The target is heme oxygenase from Christiangramia fulva, or possibly one domain of it; enzymes of this family break down heme. The binder is a 68-residue miniprotein.

Target sequence: MTMLNRLREETREIHEALESKNLAQKIIDHSINHEEYLLLLLQNFQAYRKTEKLLQKYLNFHPFLKAERIKKDLENLGVKNPDFFWDFPFECKDEIEALGIAYVVEGSAMGGMMIGKQIKYCGALHGLPEQYFYNASKENAKGWNKFQKEIRNRDFSEQETQLASQKAIETFRLFEAAFKIERSLSNQ

Starting binder: MSELERALDNAAKQGFFEFFRKMKDEIVRKFEESKLEEKIPKSLIEAIDEGDAEAFSKLLDYYDKIRE

The two are predicted to dock like this:
């Protein structure tokens, strides 16, 4: 089984469970309000901040800038202290584990392309400033293509595919935990 | 919720690869139902089916034409 197929198969269930907790579903049905949107950006910021720091350490196929785009969006929306400490232990030991993280990070950003198309139909979000995170479709597409190229050009042992897949599952759990962050925590 | 919004929600729950395939199918269907004479190139659809995300981002240009 290829690395990409193994990543897909091993993460299907946790990915499915995660999406039921994702506030972005309210962008899709146009029901999201302004406070929910700020919370969604904050939750994603904490997840991408933690994961991209590790990706930048071990991988160089793509600039990992999603957290920076979200931070700019949060600052433009007047959010105080987007950088608050979030105590979620998360580690990456090598490039193989980083590929597991990158699968989740680059794949999740691809979902944002269609979500970004729906923002203009969300009435409660009328008058938003320019949104950098959800308007990065070309960069996100390049990131996913570069990731696929990285893993298709290499042979991986069974042990390596298992390690990457386990780290990808852990990365989905990190995002799940981030989706439990509440606005009150960001004010501390 | 529109058919597109429901398809997007269902596709997101089924993982990244199913997301792109289902969204591609829906965008193509809606574009073909539009009154626009322009056609989506078959080579673009084939690239998306092979997992080319930059090809998918180009498909979004056709999606934008439907909403205008």
């Amino acid at each position: 089984m290829t690395m990409l197929n193994r990543l897909r198969e091993e993460t299907r269930e946790i990915h499915e469970a995660l999406e039921s907790k994702n506030l972005a579903q309210k962008i899709i049905d146009h029901s999201i309000n302004h406070e929910e949107y700020l919370l969604l950006l904050l939750q994603n910021f904490q997840a991408y901040r933690k994961t991209e720091k590790l990706l930048q350490k071990y991988l160089n196929f793509h600039p990992f800038l999603k957290a920076e785009r979200i931070k700019k969006d949060l600052e433009n929306l007047g959010v105080k202290n987007p950088d608050f400490f979030w105590d979620f232990p998360f580690e990456c030991k090598d490039e193989i584990e980083a590929l597991g993280i990158a699968y989740v990070v680059e794949g999740s950003a691809m979902g944002g392309m269609m979500i970004g198309k729906q923002i203009k139909y969300c009435g409660a979000l009328h008058g938003l400033p320019e949104q950098y995170f959800y308007n990065a479709s070309k960069e996100n597409a390049k990131g996913w293509n570069k990731f696929q190229k990285e893993i298709r050009n290499r042979d991986f042992s069974e042990q390596e595919t298992q390690l990457a897949s386990q780290k990808a599952i852990e990365t989905f759990r990190l995002f799940e935990a981030a989706f439990k962050i509440e606005r009150s925590l960001s004010n501390q | 919720m529109s058919e597109l919004e429901r398809a997007l929600d269902n596709a997101a729950k089924q993982g990244f690869f199913e997301f792109f395939r289902k969204m591609k199918d829906e965008i193509v269907r809606k574009f073909e139902e539009s009154k626009l004479e322009e056609k989506i190139p078959k080579s673009l659809i084939e690239a998306i089916d092979e997992g080319d995300a930059e090809a998918f981002s180009k498909l979004l240009d056709y999606y934008d034409k439907i909403r205008e």

The site is almost entirely helical, taking in target residues from L4 to H30, Y103 to Y121 and S137 to R152. All structures and binding effects described here come from computation, not from measurement. Each mutant is built on the template, meaning the best design so far, and compared with it.

## Mutant 1: L8→F/F16→L

Swapping in L8→F/F16→L is predicted to leave the binder weaker. In the binder's second helix, F16 rests against target H15, Y103, V104, G107, S108 and F172, and leucine keeps only H15 and G107. In the first helix, F8 retains target M114 but loses I28. Both swaps shrink the contact surface, so either could be responsible.

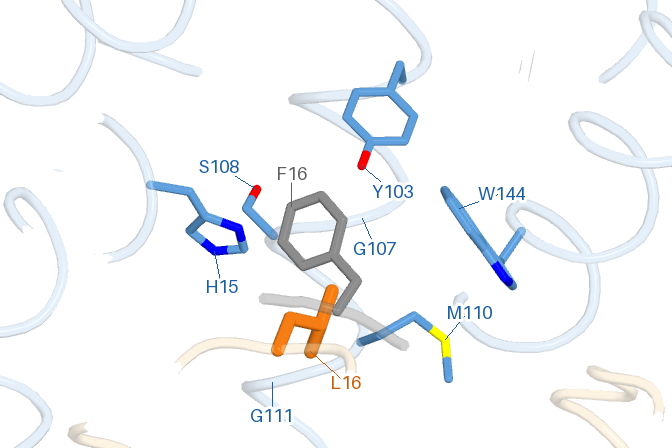
Binder F16→L near target H15, Y103 and G107, with the old side chain gray, the new one orange and target residues blue. Throughout, dashed lines are the polar contacts of just the one model drawn; only those that persist from model to model count as bonds in the text.

## Mutant 2: G15→A/F17→W

The binder with G15→A/F17→W should bind less avidly than the template. Binder F17 lies against target L4, R8 and W144, whereas tryptophan finds no stable partner, perhaps because it is too bulky. Alanine loses the loop glycine's faint contact with target H15. The binder shifts, and its F16 loses part of its seat.

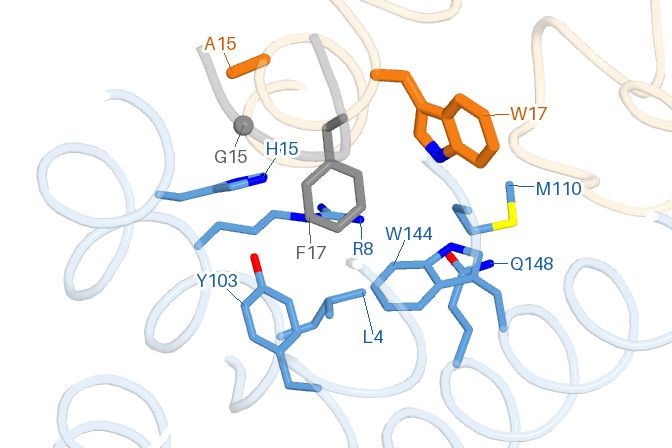
Binder G15→A/F17→W with target L4, R8, H15 and W144.

## Mutant 3: F19→I/G51→L

As long as F19→I/G51→L is included, the binder is expected to underperform the template. Binder F19 covers target G111 and M114, which the shorter, branched isoleucine no longer holds. Loop position 51 keeps its backbone hydrogen bond to target Q148. The missing ring is the plainer explanation, although the binder's fourth helix also sheds contacts.

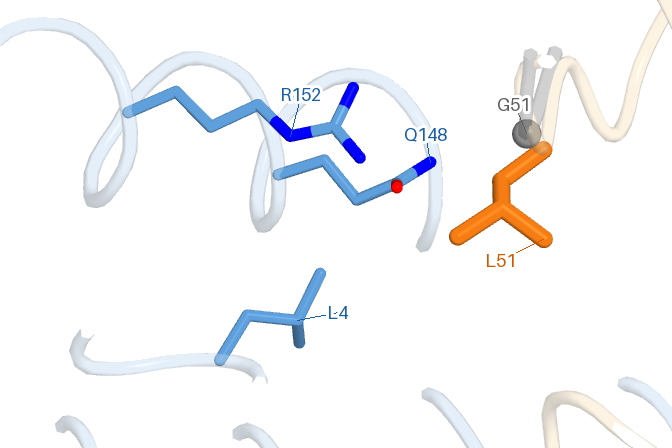
Binder G51→L with target L4, Q148 and R152.

## Mutant 4: E5→Y/F16→S

Compared with the template, E5→Y/F16→S produces looser predicted binding. Tyrosine gives up the hydrogen bond from binder E5 to target H30 and only grazes target I28. Small, polar serine keeps none of the contacts of binder F16, and the binder moves on the target.

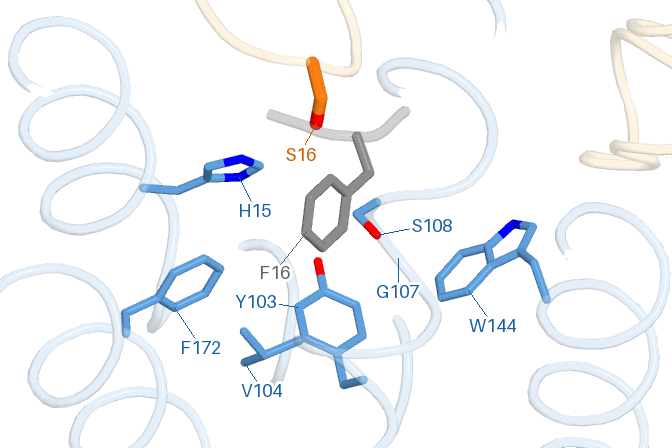
Binder F16→S with target H15, Y103, V104 and F172.

## Mutant 5: E54→I/S57→L

Checked in silico, E54→I/S57→L looks like an upgrade. Both positions lie in the binder's fourth helix. Serine 57 hardly reaches the target, while leucine settles against target M113, S137 and K138. Isoleucine 54 keeps target A141 but gives up K142 and a hydrogen bond to N145. The added nonpolar contact plausibly outweighs those losses, and this mutant becomes the template.

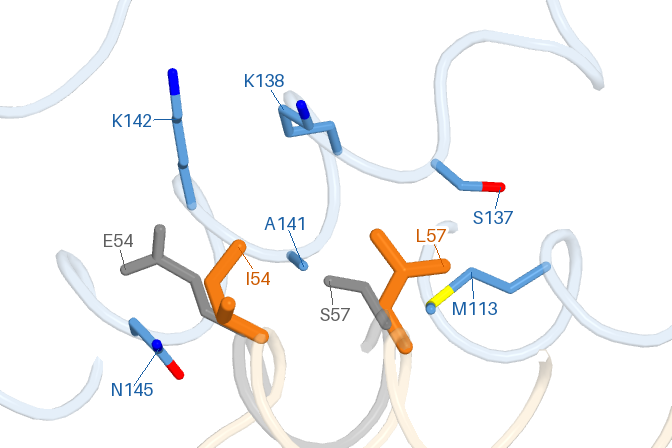
Binder E54→I/S57→L with target M113, S137, K138 and A141.

## Mutant 6: E5→Q/D64→T

Swapping in E5→Q/D64→T should make for a weaker binder. Binder E5 hydrogen-bonds to target H30, and binder D64, in the fourth helix, forms a salt bridge with target K117. Neither neutral replacement holds a lasting contact, which suggests that one or both acids matter.

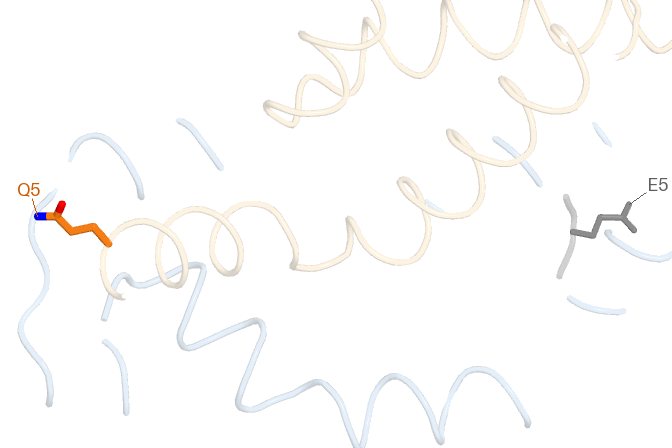
Binder E5→Q, with the old binder laid onto the new pose and no target residue close enough to draw.

## Mutant 7: D9→M/F16→P

The binder with D9→M/F16→P is predicted to bind far more avidly than the template. Aspartate 9 only brushes the target, whereas methionine lies across target Q25, I28 and D29. The swap also removes a negative charge near that target aspartate.

Proline 16 trades most of phenylalanine's contacts for a seat on target G107, M110 and W144. Proline suits the start of a helix, and its rigidity may steady the neighbouring binder residues: F19 gains target M110, and F20 gains target W144. The credit cannot be divided between the swaps, and both enter the template.

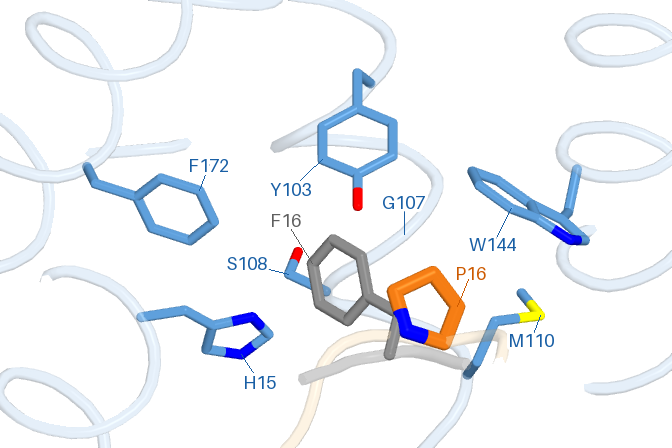
Binder F16→P with target G107, M110 and W144.

## Mutant 8: A12→G/D64→E

With A12→G/D64→E included, the binder is expected to fall behind the template. Glutamate keeps the charge of binder D64 but loses the salt bridge to target K117, so side-chain length appears to matter. Glycine loses a light touch on target I28 and may loosen the binder's first helix.

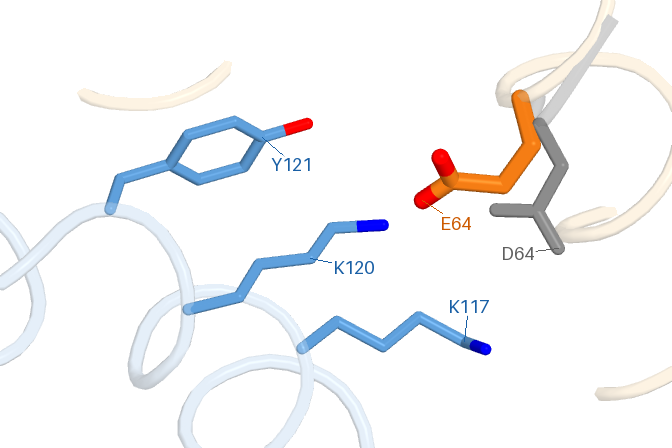
Binder D64→E with target K117, K120 and Y121.

## Mutant 9: F17→N/L57→F

Relative to the template, F17→N/L57→F produces much looser binding in the model. Asparagine 17 hydrogen-bonds to target W144 and Q148 but abandons L4 and R8. Phenylalanine 57 touches the same target residues as leucine. Farther off, binder L8 loses target I28, M114 and Q118, so the new hydrogen bonds seem poor compensation for the lost packing.

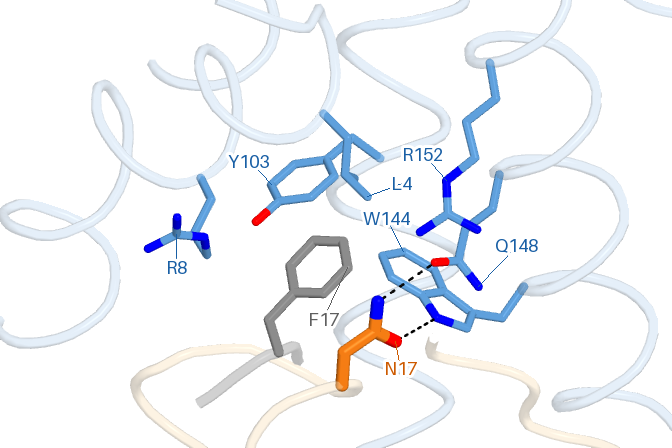
Binder F17→N with target L4, R8, W144 and Q148.

## Mutant 10: L8→W/R67→L

In silico, L8→W/R67→L looks like a downgrade. Tryptophan 8 keeps target I28 and M114, trades Q118 for I115 and hydrogen-bonds to the backbone of G111. Near the binder's C-terminus, leucine loses the hydrogen bonds from R67 to target Q118 and Y121, along with all steady contact. That loss may dominate, or the large ring may displace its neighbours, since binder M1 and M9 both leave target D29.

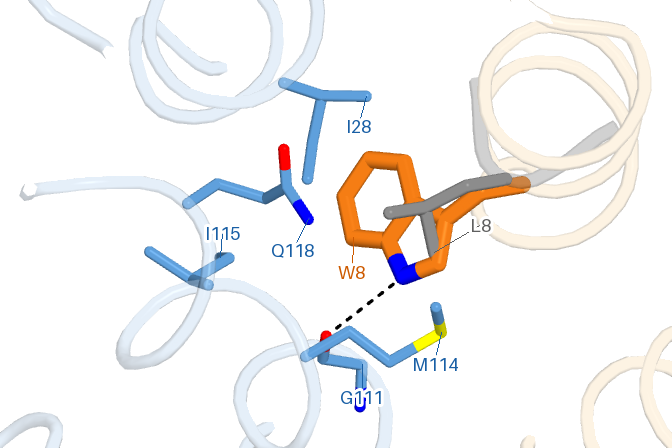
Binder L8→W with target I28, G111, M114 and I115.

## Mutant 11: K13→R/P16→A

Swapping in K13→R/P16→A is predicted to leave the binder far weaker. Arginine loses the contact between binder K13 and target E19. Alanine only skims target G107, where proline also met M110 and W144. The binder repositions and its first helix loses contacts, as might be expected if proline sets the docking geometry.

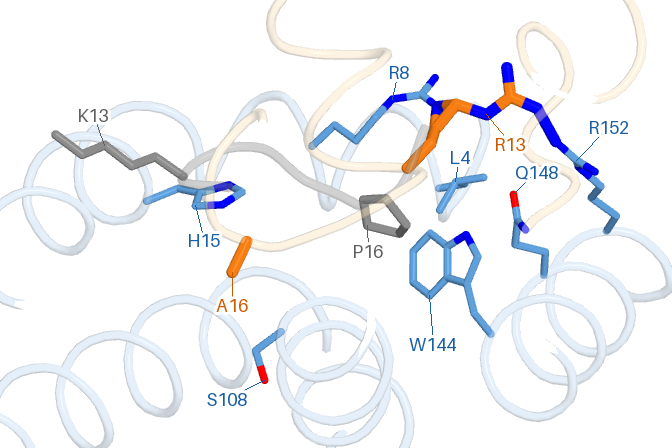
Binder K13→R/P16→A with target R8, H15 and W144, the old binder laid onto the new pose.

## Mutant 12: Q14→Y/F17→E

The binder with Q14→Y/F17→E should bind more avidly than the template. Glutamate 17 stays against target L4 and R8, gives up W144 and takes over the salt bridge to R8 from binder E18. Loop tyrosine 14 drops a hydrogen bond to target E16 and makes only glancing contacts, while the backbone of binder A12 gains a hydrogen bond to target H15.

Unlike tryptophan or asparagine at 17, glutamate preserves the packing on target R8 and complements its charge, which may explain the gain. Both swaps join the template.

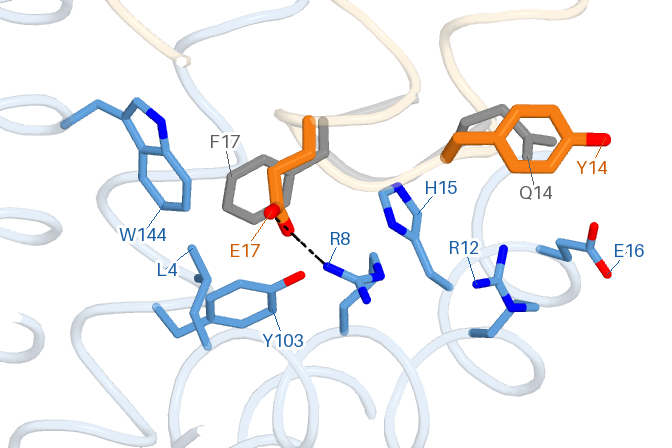
Binder Q14→Y/F17→E with target L4, R8, R12 and H15.

## Mutant 13: P16→V/E18→F

As long as P16→V/E18→F is present, the binder is predicted to trail the template. Valine touches the same target residues as proline, though it lacks the backbone constraint. Binder E18 now leans on target R8 and forms a salt bridge with R12, and phenylalanine does neither. Removing an acid from this basic patch is the more visible cost.

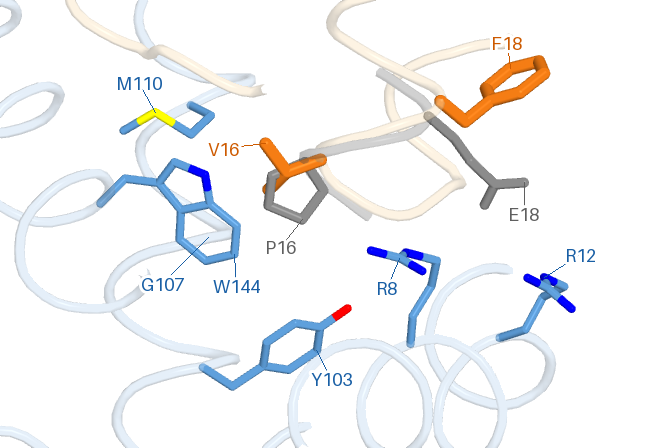
Binder P16→V/E18→F with target R8, R12, M110 and W144.

## Mutant 14: F20→M/R67→M

F20→M/R67→M produces predicted binding about equal to the template's. Methionine 20 keeps target M110 but loses M113 and W144, while binder A53 picks up M110, perhaps compensating. Methionine 67 rests on target Y121 as arginine does, which leucine did not manage. The template stays unchanged.

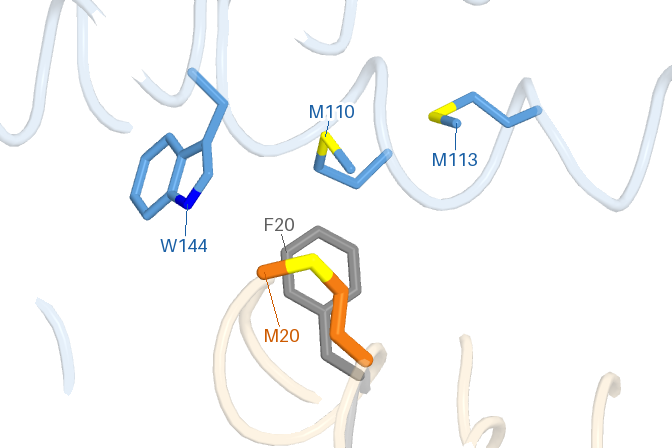
Binder F20→M with target M110, M113 and W144.

## Mutant 15: K13→R/F20→M

Checked in silico, K13→R/F20→M looks like a wash. Arginine 13 gains a salt bridge to target E16 but leaves E19. Methionine 20 makes only light contact, and binder A53 again reaches target M110. Neither swap is kept. Since arginine is tolerated here, P16→A becomes the likelier cause of the drop in mutant 11.

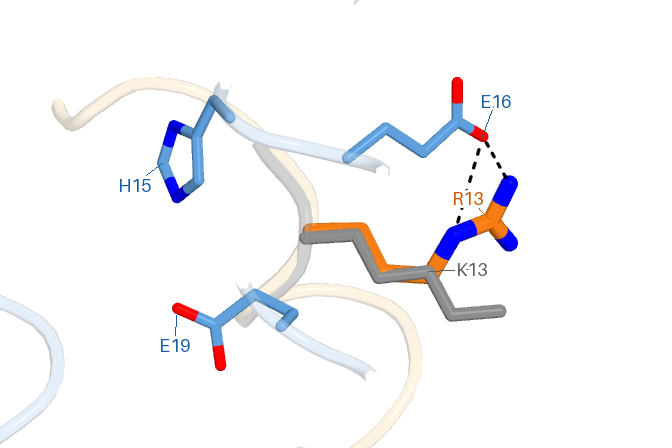
Binder K13→R with target H15, E16 and E19.

## Mutant 16: G15→R/P16→A

Swapping in G15→R/P16→A should leave a much weaker binder. Arginine 15 gains contact with target H15 and S108, but alanine loses proline's seat on target G107, M110 and W144. As with the earlier alanine at 16, the binder shifts and loses first-helix contacts. Replacing the flexible loop glycine may add strain.

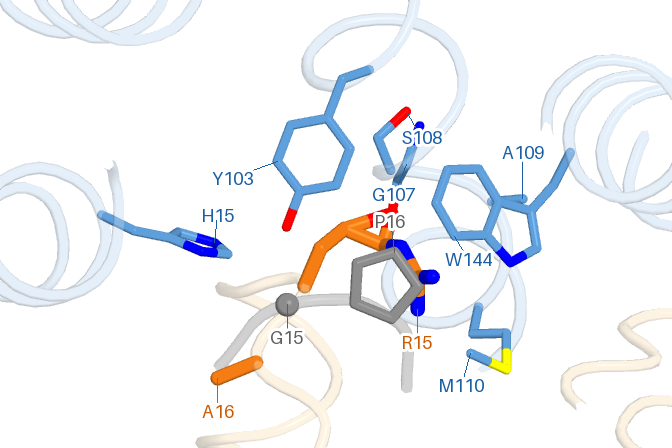
Binder G15→R/P16→A with target H15, S108, M110 and W144.

## Mutant 17: L8→E/L57→V

The binder with L8→E/L57→V is expected to bind far less avidly than the template. Glutamate 8 hydrogen-bonds to the backbone of target I115, but it places a charge against nonpolar I28 and M114, which is probably costly. The shorter valine 57 keeps target S137 and exchanges K138 for M113. Binder M9, A12 and K13 also lose contacts.

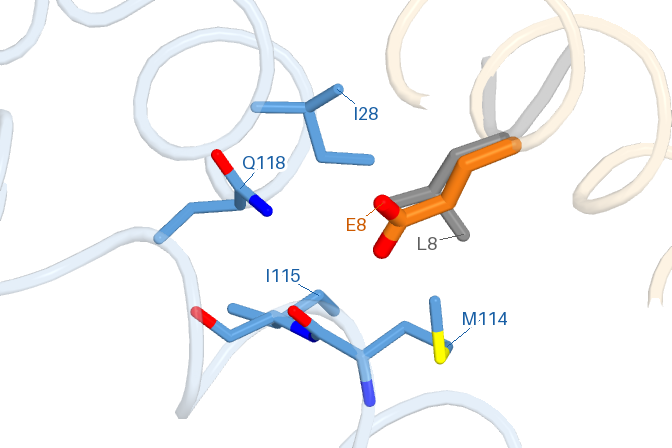
Binder L8→E with target I28, M114, I115 and Q118.

## Mutant 18: E18→G/L57→S

With E18→G/L57→S included, the binder is predicted to underperform the template. Glycine 18 removes the contact with target R8 and the salt bridge to R12, and may destabilize the binder's second helix. Serine 57 scarcely reaches target S137 and K138, where leucine sat. Either loss could account for the result.

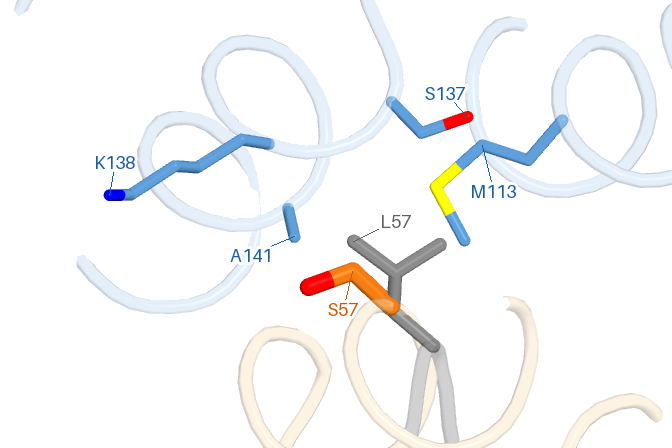
Binder E18→G/L57→S is drawn at L57→S only, with target M113, S137, K138 and A141.

## The resulting design

The best design is mutant 12, which carries D9→M/Q14→Y/F16→P/F17→E/E54→I/S57→L. It is predicted to bind far better than the starting binder, and its interface is modelled with confidence.

Final binder: MSELERALMNAAKYGPEEFFRKMKDEIVRKFEESKLEEKIPKSLIEAIDEGDAIAFLKLLDYYDKIRE

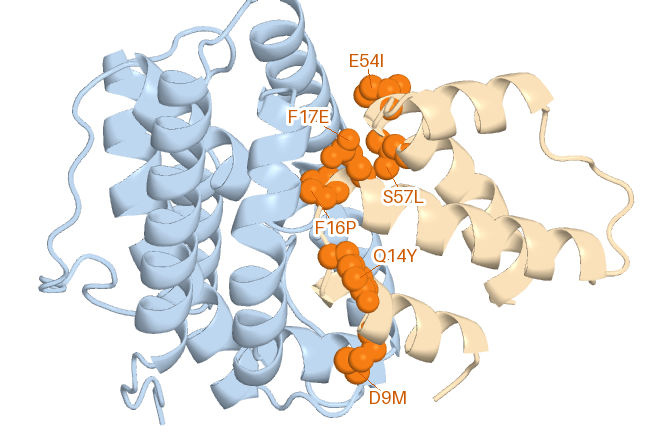
The whole final complex, with the target pale blue, the binder pale orange and side chains that differ from the start as orange spheres.

## What the target wants

Because the swaps come in pairs, preferences at single positions are inferences. The predictions favor a nonpolar core over target M110, M113, M114 and W144, supplied by binder P16, F19, F20, F56 and L60. Proline is the preferred residue at 16, while 20 appears to accept methionine. On the flanks, they favor binder L8 and M9 against target I28, and binder I54 and L57 along target S137 to A141.

Around that core, the predictions favor matched charges: binder E17 and E18 for target R8 and R12, binder D64 for target K117, and binder E5 as a hydrogen-bond partner for target H30. Lysine or arginine can serve at binder 13, and arginine or methionine at 67.

They disfavor alanine at binder 16, a charge or an aromatic ring at 8, tryptophan or asparagine at 17, smaller side chains at 19 and 57, and removal of the acids at 5, 18 and 64. A new hydrogen bond offers little predicted benefit when it comes at the expense of packing elsewhere.